# Side-chain changes in a minibinder for an AfsR/SARP family regulator

The target is an AfsR/SARP family transcriptional regulator from Cellulomonas, possibly a single domain of it.

Target sequence: MRYGVLGPVELVTAEGAEPVRGSRQRALLAVLLAHRGALVPRERLIAALWPEGPPPSAEHTLHSHASRVRALVGPDLRAVPGGYRLDPQDLDADRFDRAVREAARAAQEAAAVLTDALALWRGPAFGAEADLPEVQAEAERDRK

Starting binder sequence: MAFKINKYTEKLFEAFILALSFLPDDEFKEIKKKAIDEYEEAMNDEKTTTEELKKLAIKVIEFLK

All structures and binding outcomes here come from computed models of the complex, and none is measured.

1. Is the K4R version predicted to be a better binder than the starting design? No, they are on par. Neither lysine nor arginine at this binder loop position keeps steady contact with the target, and the positive charge is preserved. The starting design remains the best design so far.

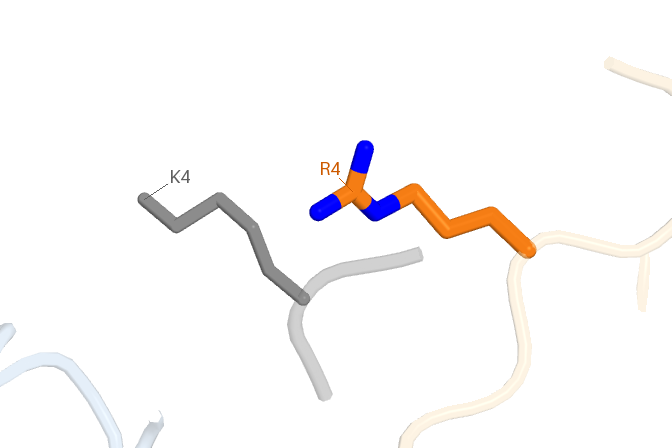
K4R, with the old binder laid onto the new pose and no target residue near enough to draw; close-ups show old side chains in gray, new ones in orange and target residues in blue. Dashes in these pictures mark polar contacts in a single prediction; the text follows the consensus of the predictions, so the two can differ.

2. What is the likely effect of K7R with A57Y? A large predicted loss in binding. The binder's K7, in helix 1, lies against target A139 and forms a salt bridge with D142, while its A57, in helix 3, rests on target L118. The variant cannot be placed reliably on the target. Tyrosine may be too bulky for alanine's space, but the two changes are not separated.

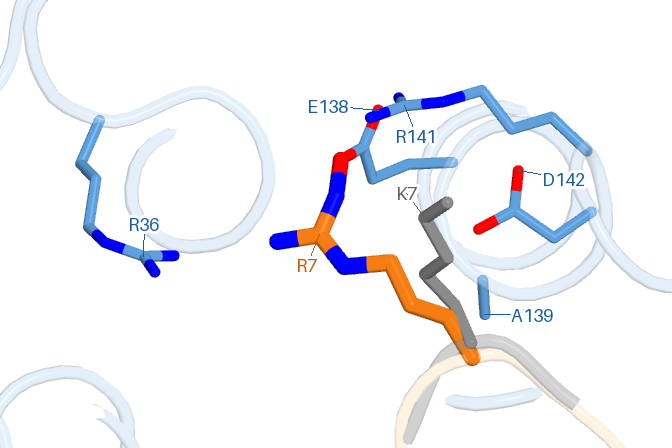
K7R with target R36, E138, A139, R141 and D142.

3. Does the variant with Y8F and L18E outperform the best design so far? No, it is predicted to bind far worse. In binder helix 1, Y8 contacts target A125 and F126, and L18 sits on target V100, A103, A104 and L114. No dependable binding arrangement emerges after the changes. A carboxylate probably suits that nonpolar patch poorly, though losing the tyrosine hydroxyl could also contribute.

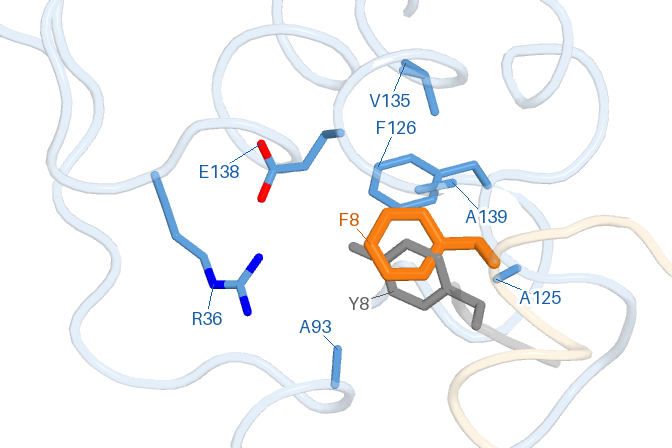
Y8F with nearby target residues, including A125, F126, E138 and A139.

4. Is the M1Q version a better binder than the best design so far? Yes, it is predicted to be better. Neither methionine nor glutamine at the binder's N-terminus touches the target consistently, so the contacts do not explain the gain. M1Q is carried forward.

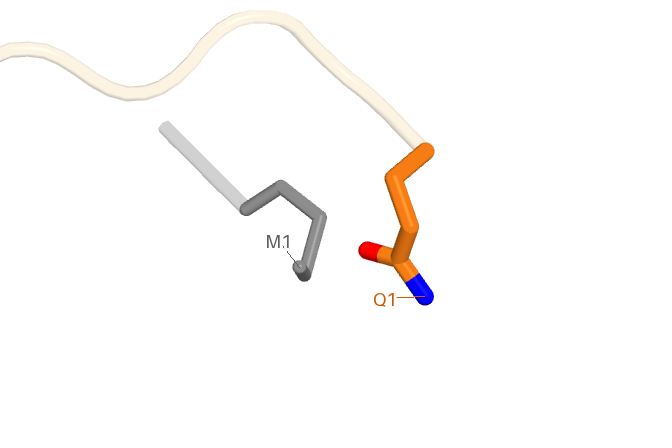
M1Q, with the old binder laid onto the new pose and no target residue near enough to draw.

5. What does E10Q do to predicted binding? It makes no real difference. The binder's E10, in helix 1, lies against target R143, whereas glutamine finds no lasting partner. That contact appears dispensable here, and E10 stays.

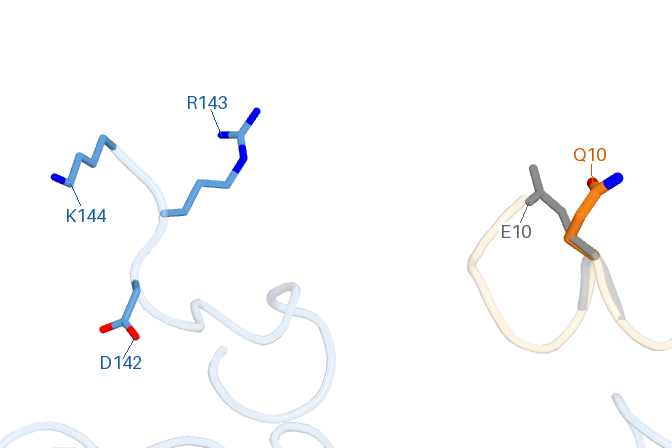
E10Q with target D142, R143 and K144.

6. Does the I61L variant outperform the best design so far? No, it is predicted to underperform. Both isomers touch target A111 and L114 from binder helix 3. With leucine, however, binder F22 loses contact with target A107, and binder K54 loses its hydrogen bond to the backbone of target L118. The different branching may shift how the helices sit, and I61 is retained.

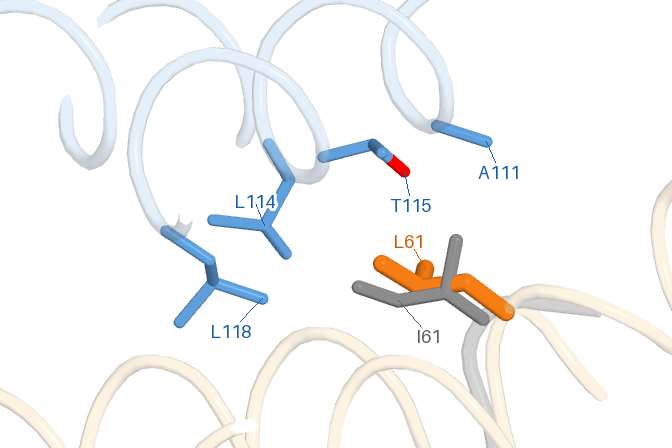
I61L with target A111, L114, T115 and L118.

7. Is the A15I version a better binder than the best design so far? No, it is predicted to be far poorer. From binder helix 1, alanine only grazes target F96, V100, L114 and L118, while isoleucine presses against F96, L114 and L118. Binder Y8 gains contact with target L6, but binder N6 and K7 part from target A139, losing a backbone hydrogen bond. The extra bulk probably displaces the start of the helix.

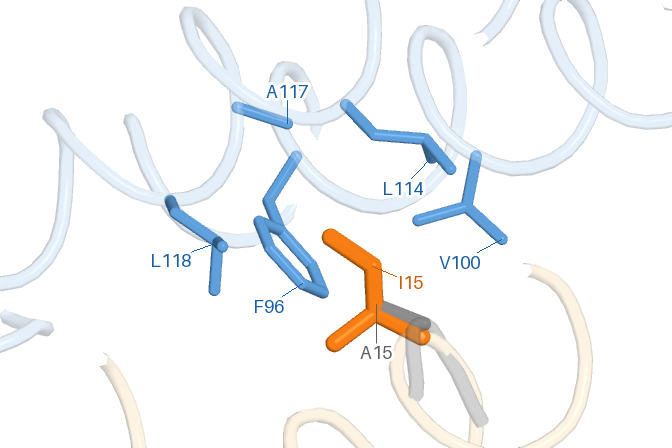
A15I with target F96, V100, L114, A117 and L118.

8. What is the likely effect of K54L? A predicted loss in binding. From binder helix 3, lysine lies along target L118 and W121 and hydrogen bonds to their backbones. Leucine keeps the nonpolar contact but has no amino group to donate those bonds, which plausibly explains the loss. Elsewhere, binder T50 gains contact with target P124, and binder E10 leaves target R143.

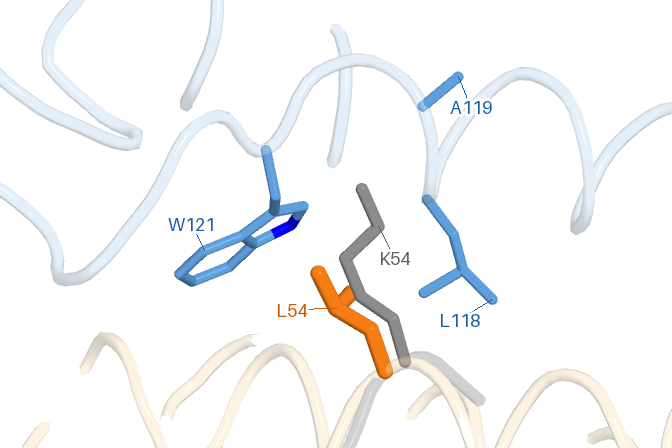
K54L with target L118, A119 and W121.

9. Does the L12S variant outperform the best design so far? No, its predicted binding is far weaker. The binder's L12, in helix 1, rests against target W121, and with serine the model finds no convincing placement. A small polar side chain probably cannot replace leucine's hydrophobic cover for the tryptophan ring.

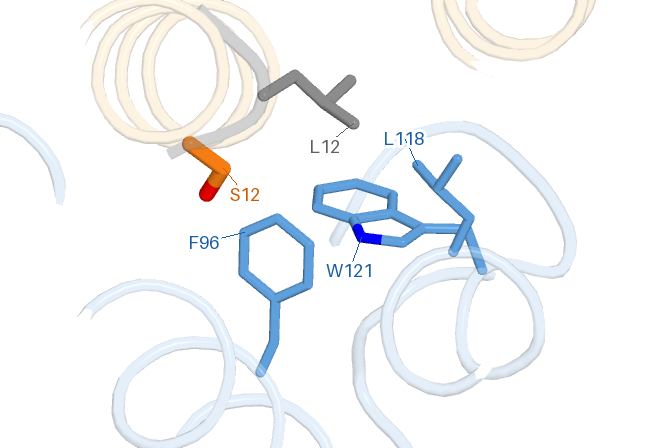
L12S with target F96, L118 and W121.

10. Is the A19L version a better binder than the best design so far? No, it is expected to be much poorer. Alanine in binder helix 1 just brushes target L114, and leucine makes fuller contact. Binder Y8 and I61 also reach target L6 and T115, respectively. Yet binder N6 loses contact with target A139, K7 its backbone hydrogen bond to A139, and E10 its contact with target R143. As with A15I, added bulk seems to unseat a distant part of the interface.

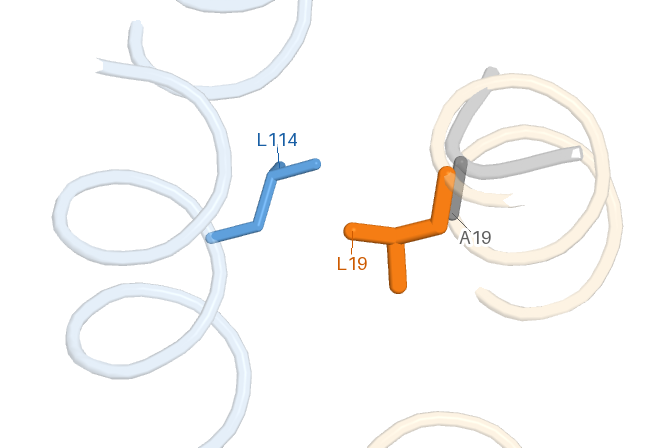
A19L with target L114.

11. What is the likely effect of A15L? A predicted loss in binding, though smaller than with isoleucine. Leucine settles against target F96, V100, L114 and L118, which alanine only grazes, and binder T50 gains a hydrogen bond to the backbone of target G123. However, binder N6 leaves target A139, and binder K7 loses its backbone bond to A139 and its salt bridge with target E138. Even a well-packed leucine appears too large here.

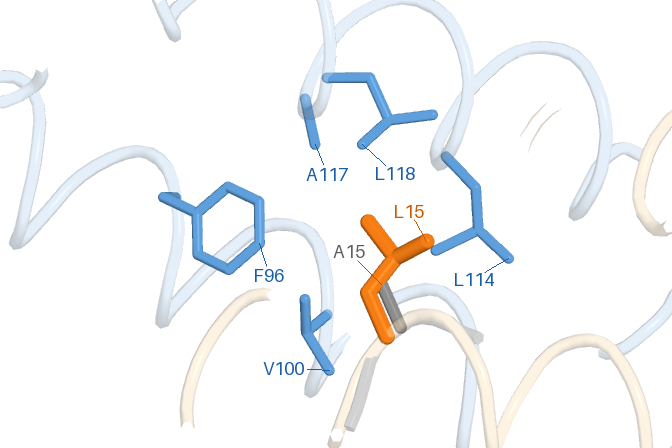
A15L with target F96, V100, L114, A117 and L118.

12. Does the variant with L18Q and K54E outperform the best design so far? No, it falls far behind in predicted binding, and its position on the target is uncertain. Glutamine replaces the binder leucine covering target V100, A103, A104 and L114. Glutamate cannot donate lysine's hydrogen bonds to the backbone of target L118 and W121. Either change, or both, could be responsible.

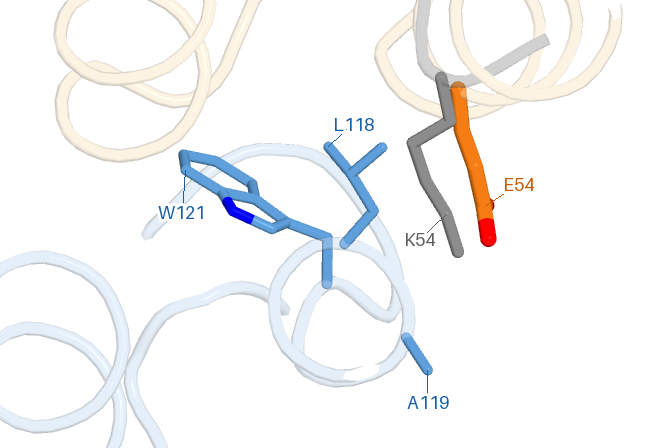
K54E with target L118, A119 and W121, the variant laid onto the earlier design's pose.

13. Is the version with I5P and I58L a better binder than the best design so far? Yes, it is predicted to be better. In the binder's opening loop, I5 lies against target R143, whereas P5 hydrogen bonds to it through the backbone. In binder helix 3, I58 hardly reaches target L118, while L58 fits against both T115 and L118. Target E138 also gains a hydrogen bond from binder K7 to its backbone, plus packing and a hydrogen bond with binder Y8. Proline may steady the loop and leucine may improve the fit, but neither is tested alone. Both are carried forward.

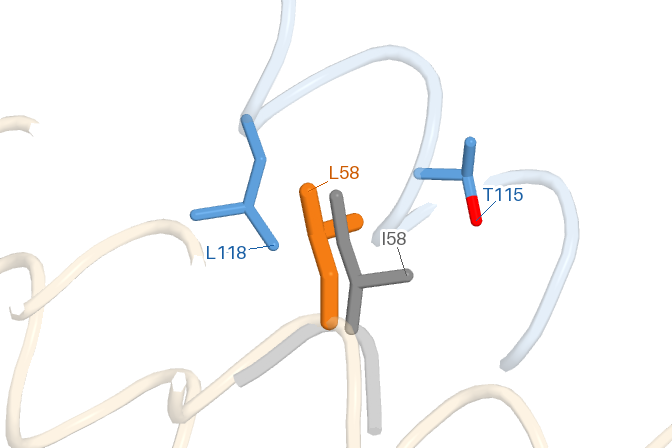
I58L with target T115 and L118.

14. What is the likely effect of E14A with L20V? No real difference in predicted binding. In binder helix 1, position 14 only skims target V100 as either residue, and position 20 has no steady target partner. Binder K11 trades packing against target W121 for packing against D97, and binder A15 settles onto target F96. These shifts may offset each other, and neither change is kept.

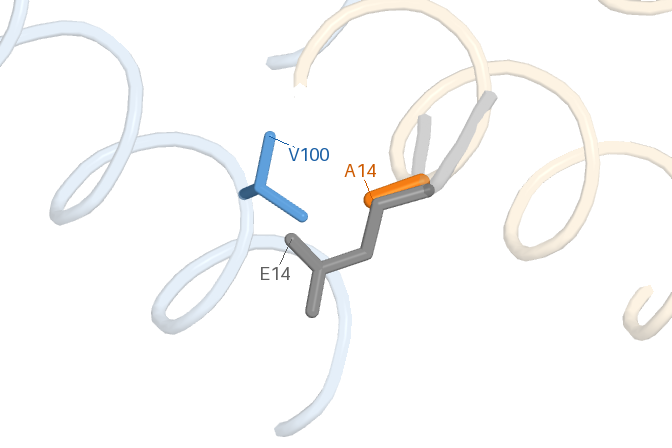
E14A with target V100.

15. Does the L18K variant outperform the best design so far? No, it is predicted to underperform. Lysine still touches target V100, A103 and L114, presumably through its hydrocarbon stem, but loses A104. Binder K11, A15 and F22 gain contact with target D97, F96 and A104, respectively, while binder Y8 loses its hold on target E138. Along with the paired trials of L18E and L18Q, this suggests that the patch prefers a fully nonpolar partner.

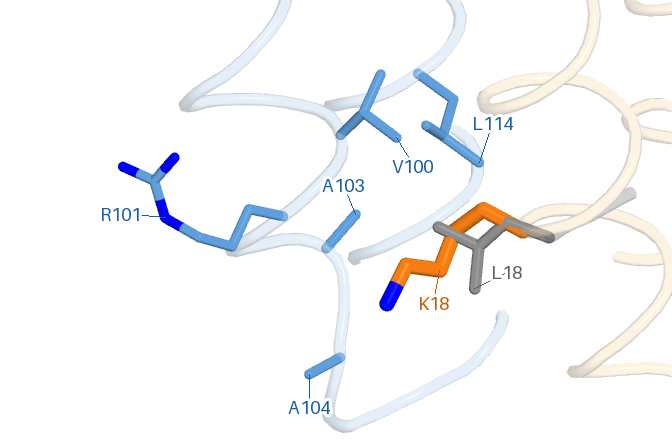
L18K with target V100, R101, A103, A104 and L114.

16. Is the version with N6W and A15Y a better binder than the best design so far? No, it is predicted to be far poorer. In the binder's opening loop, N6 touches target A139, but tryptophan finds no steady partner. Binder Y15 goes beyond alanine's light contact, pressing on target F96, L114 and L118 and hydrogen bonding to the L114 backbone. Binder Y8 and F22 pick up target L6 and L114, respectively, but binder K7 loses its bonds to target E138 and A139. This resembles the other enlargements of A15, although N6W may share the blame.

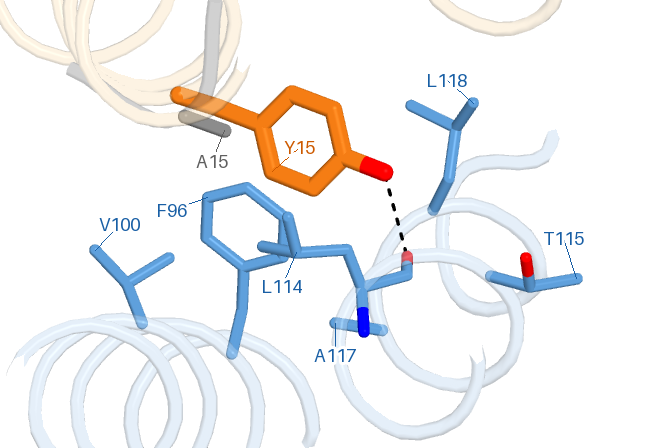
A15Y with target F96, V100, L114, T115, A117 and L118.

The best design overall comes from trial 13 and carries M1Q, I5P and I58L. It is predicted to bind better than the starting design, with a confidently modelled interface.

Final binder sequence: QAFKPNKYTEKLFEAFILALSFLPDDEFKEIKKKAIDEYEEAMNDEKTTTEELKKLALKVIEFLK

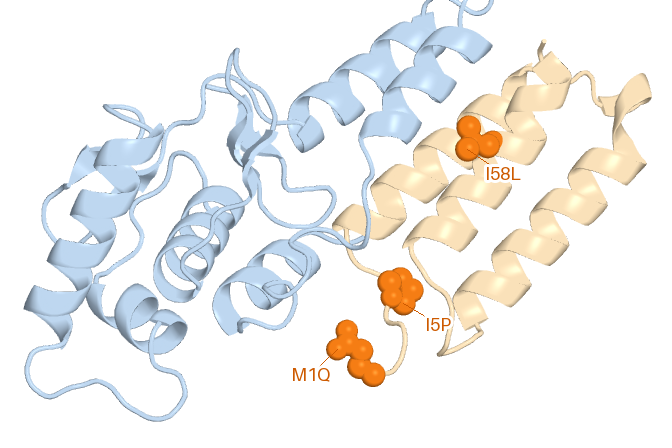
The whole final complex, with the target in pale blue, the binder in pale orange and side chains that differ from the start as orange spheres.

The predictions favor a binder that covers the target's nonpolar surface with side chains of the right size and shape. Binder L12 lies against target W121, and L18 covers the helical patch of V100, A103, A104 and L114. From binder helix 3, I61 meets target A111 and L114, where it does better than leucine, and L58, introduced together with P5, meets T115 and L118.

Polar contacts complete the modelled interface. Binder position 54 favors lysine, which can donate hydrogen bonds to the backbone of target L118 and W121. Binder P5 through Y8 hold target E138, A139 and R143, and binder K11 forms a salt bridge with target D97, a contact these trials do not test directly.

The predictions argue against polar replacements for binder L12 or L18, against removing the amino group at 54, and against enlarging A15 or A19. Small side chains at those last two positions appear to let the whole helix sit properly, since bulkier ones gain local contact but lose the backbone hydrogen bond to target A139.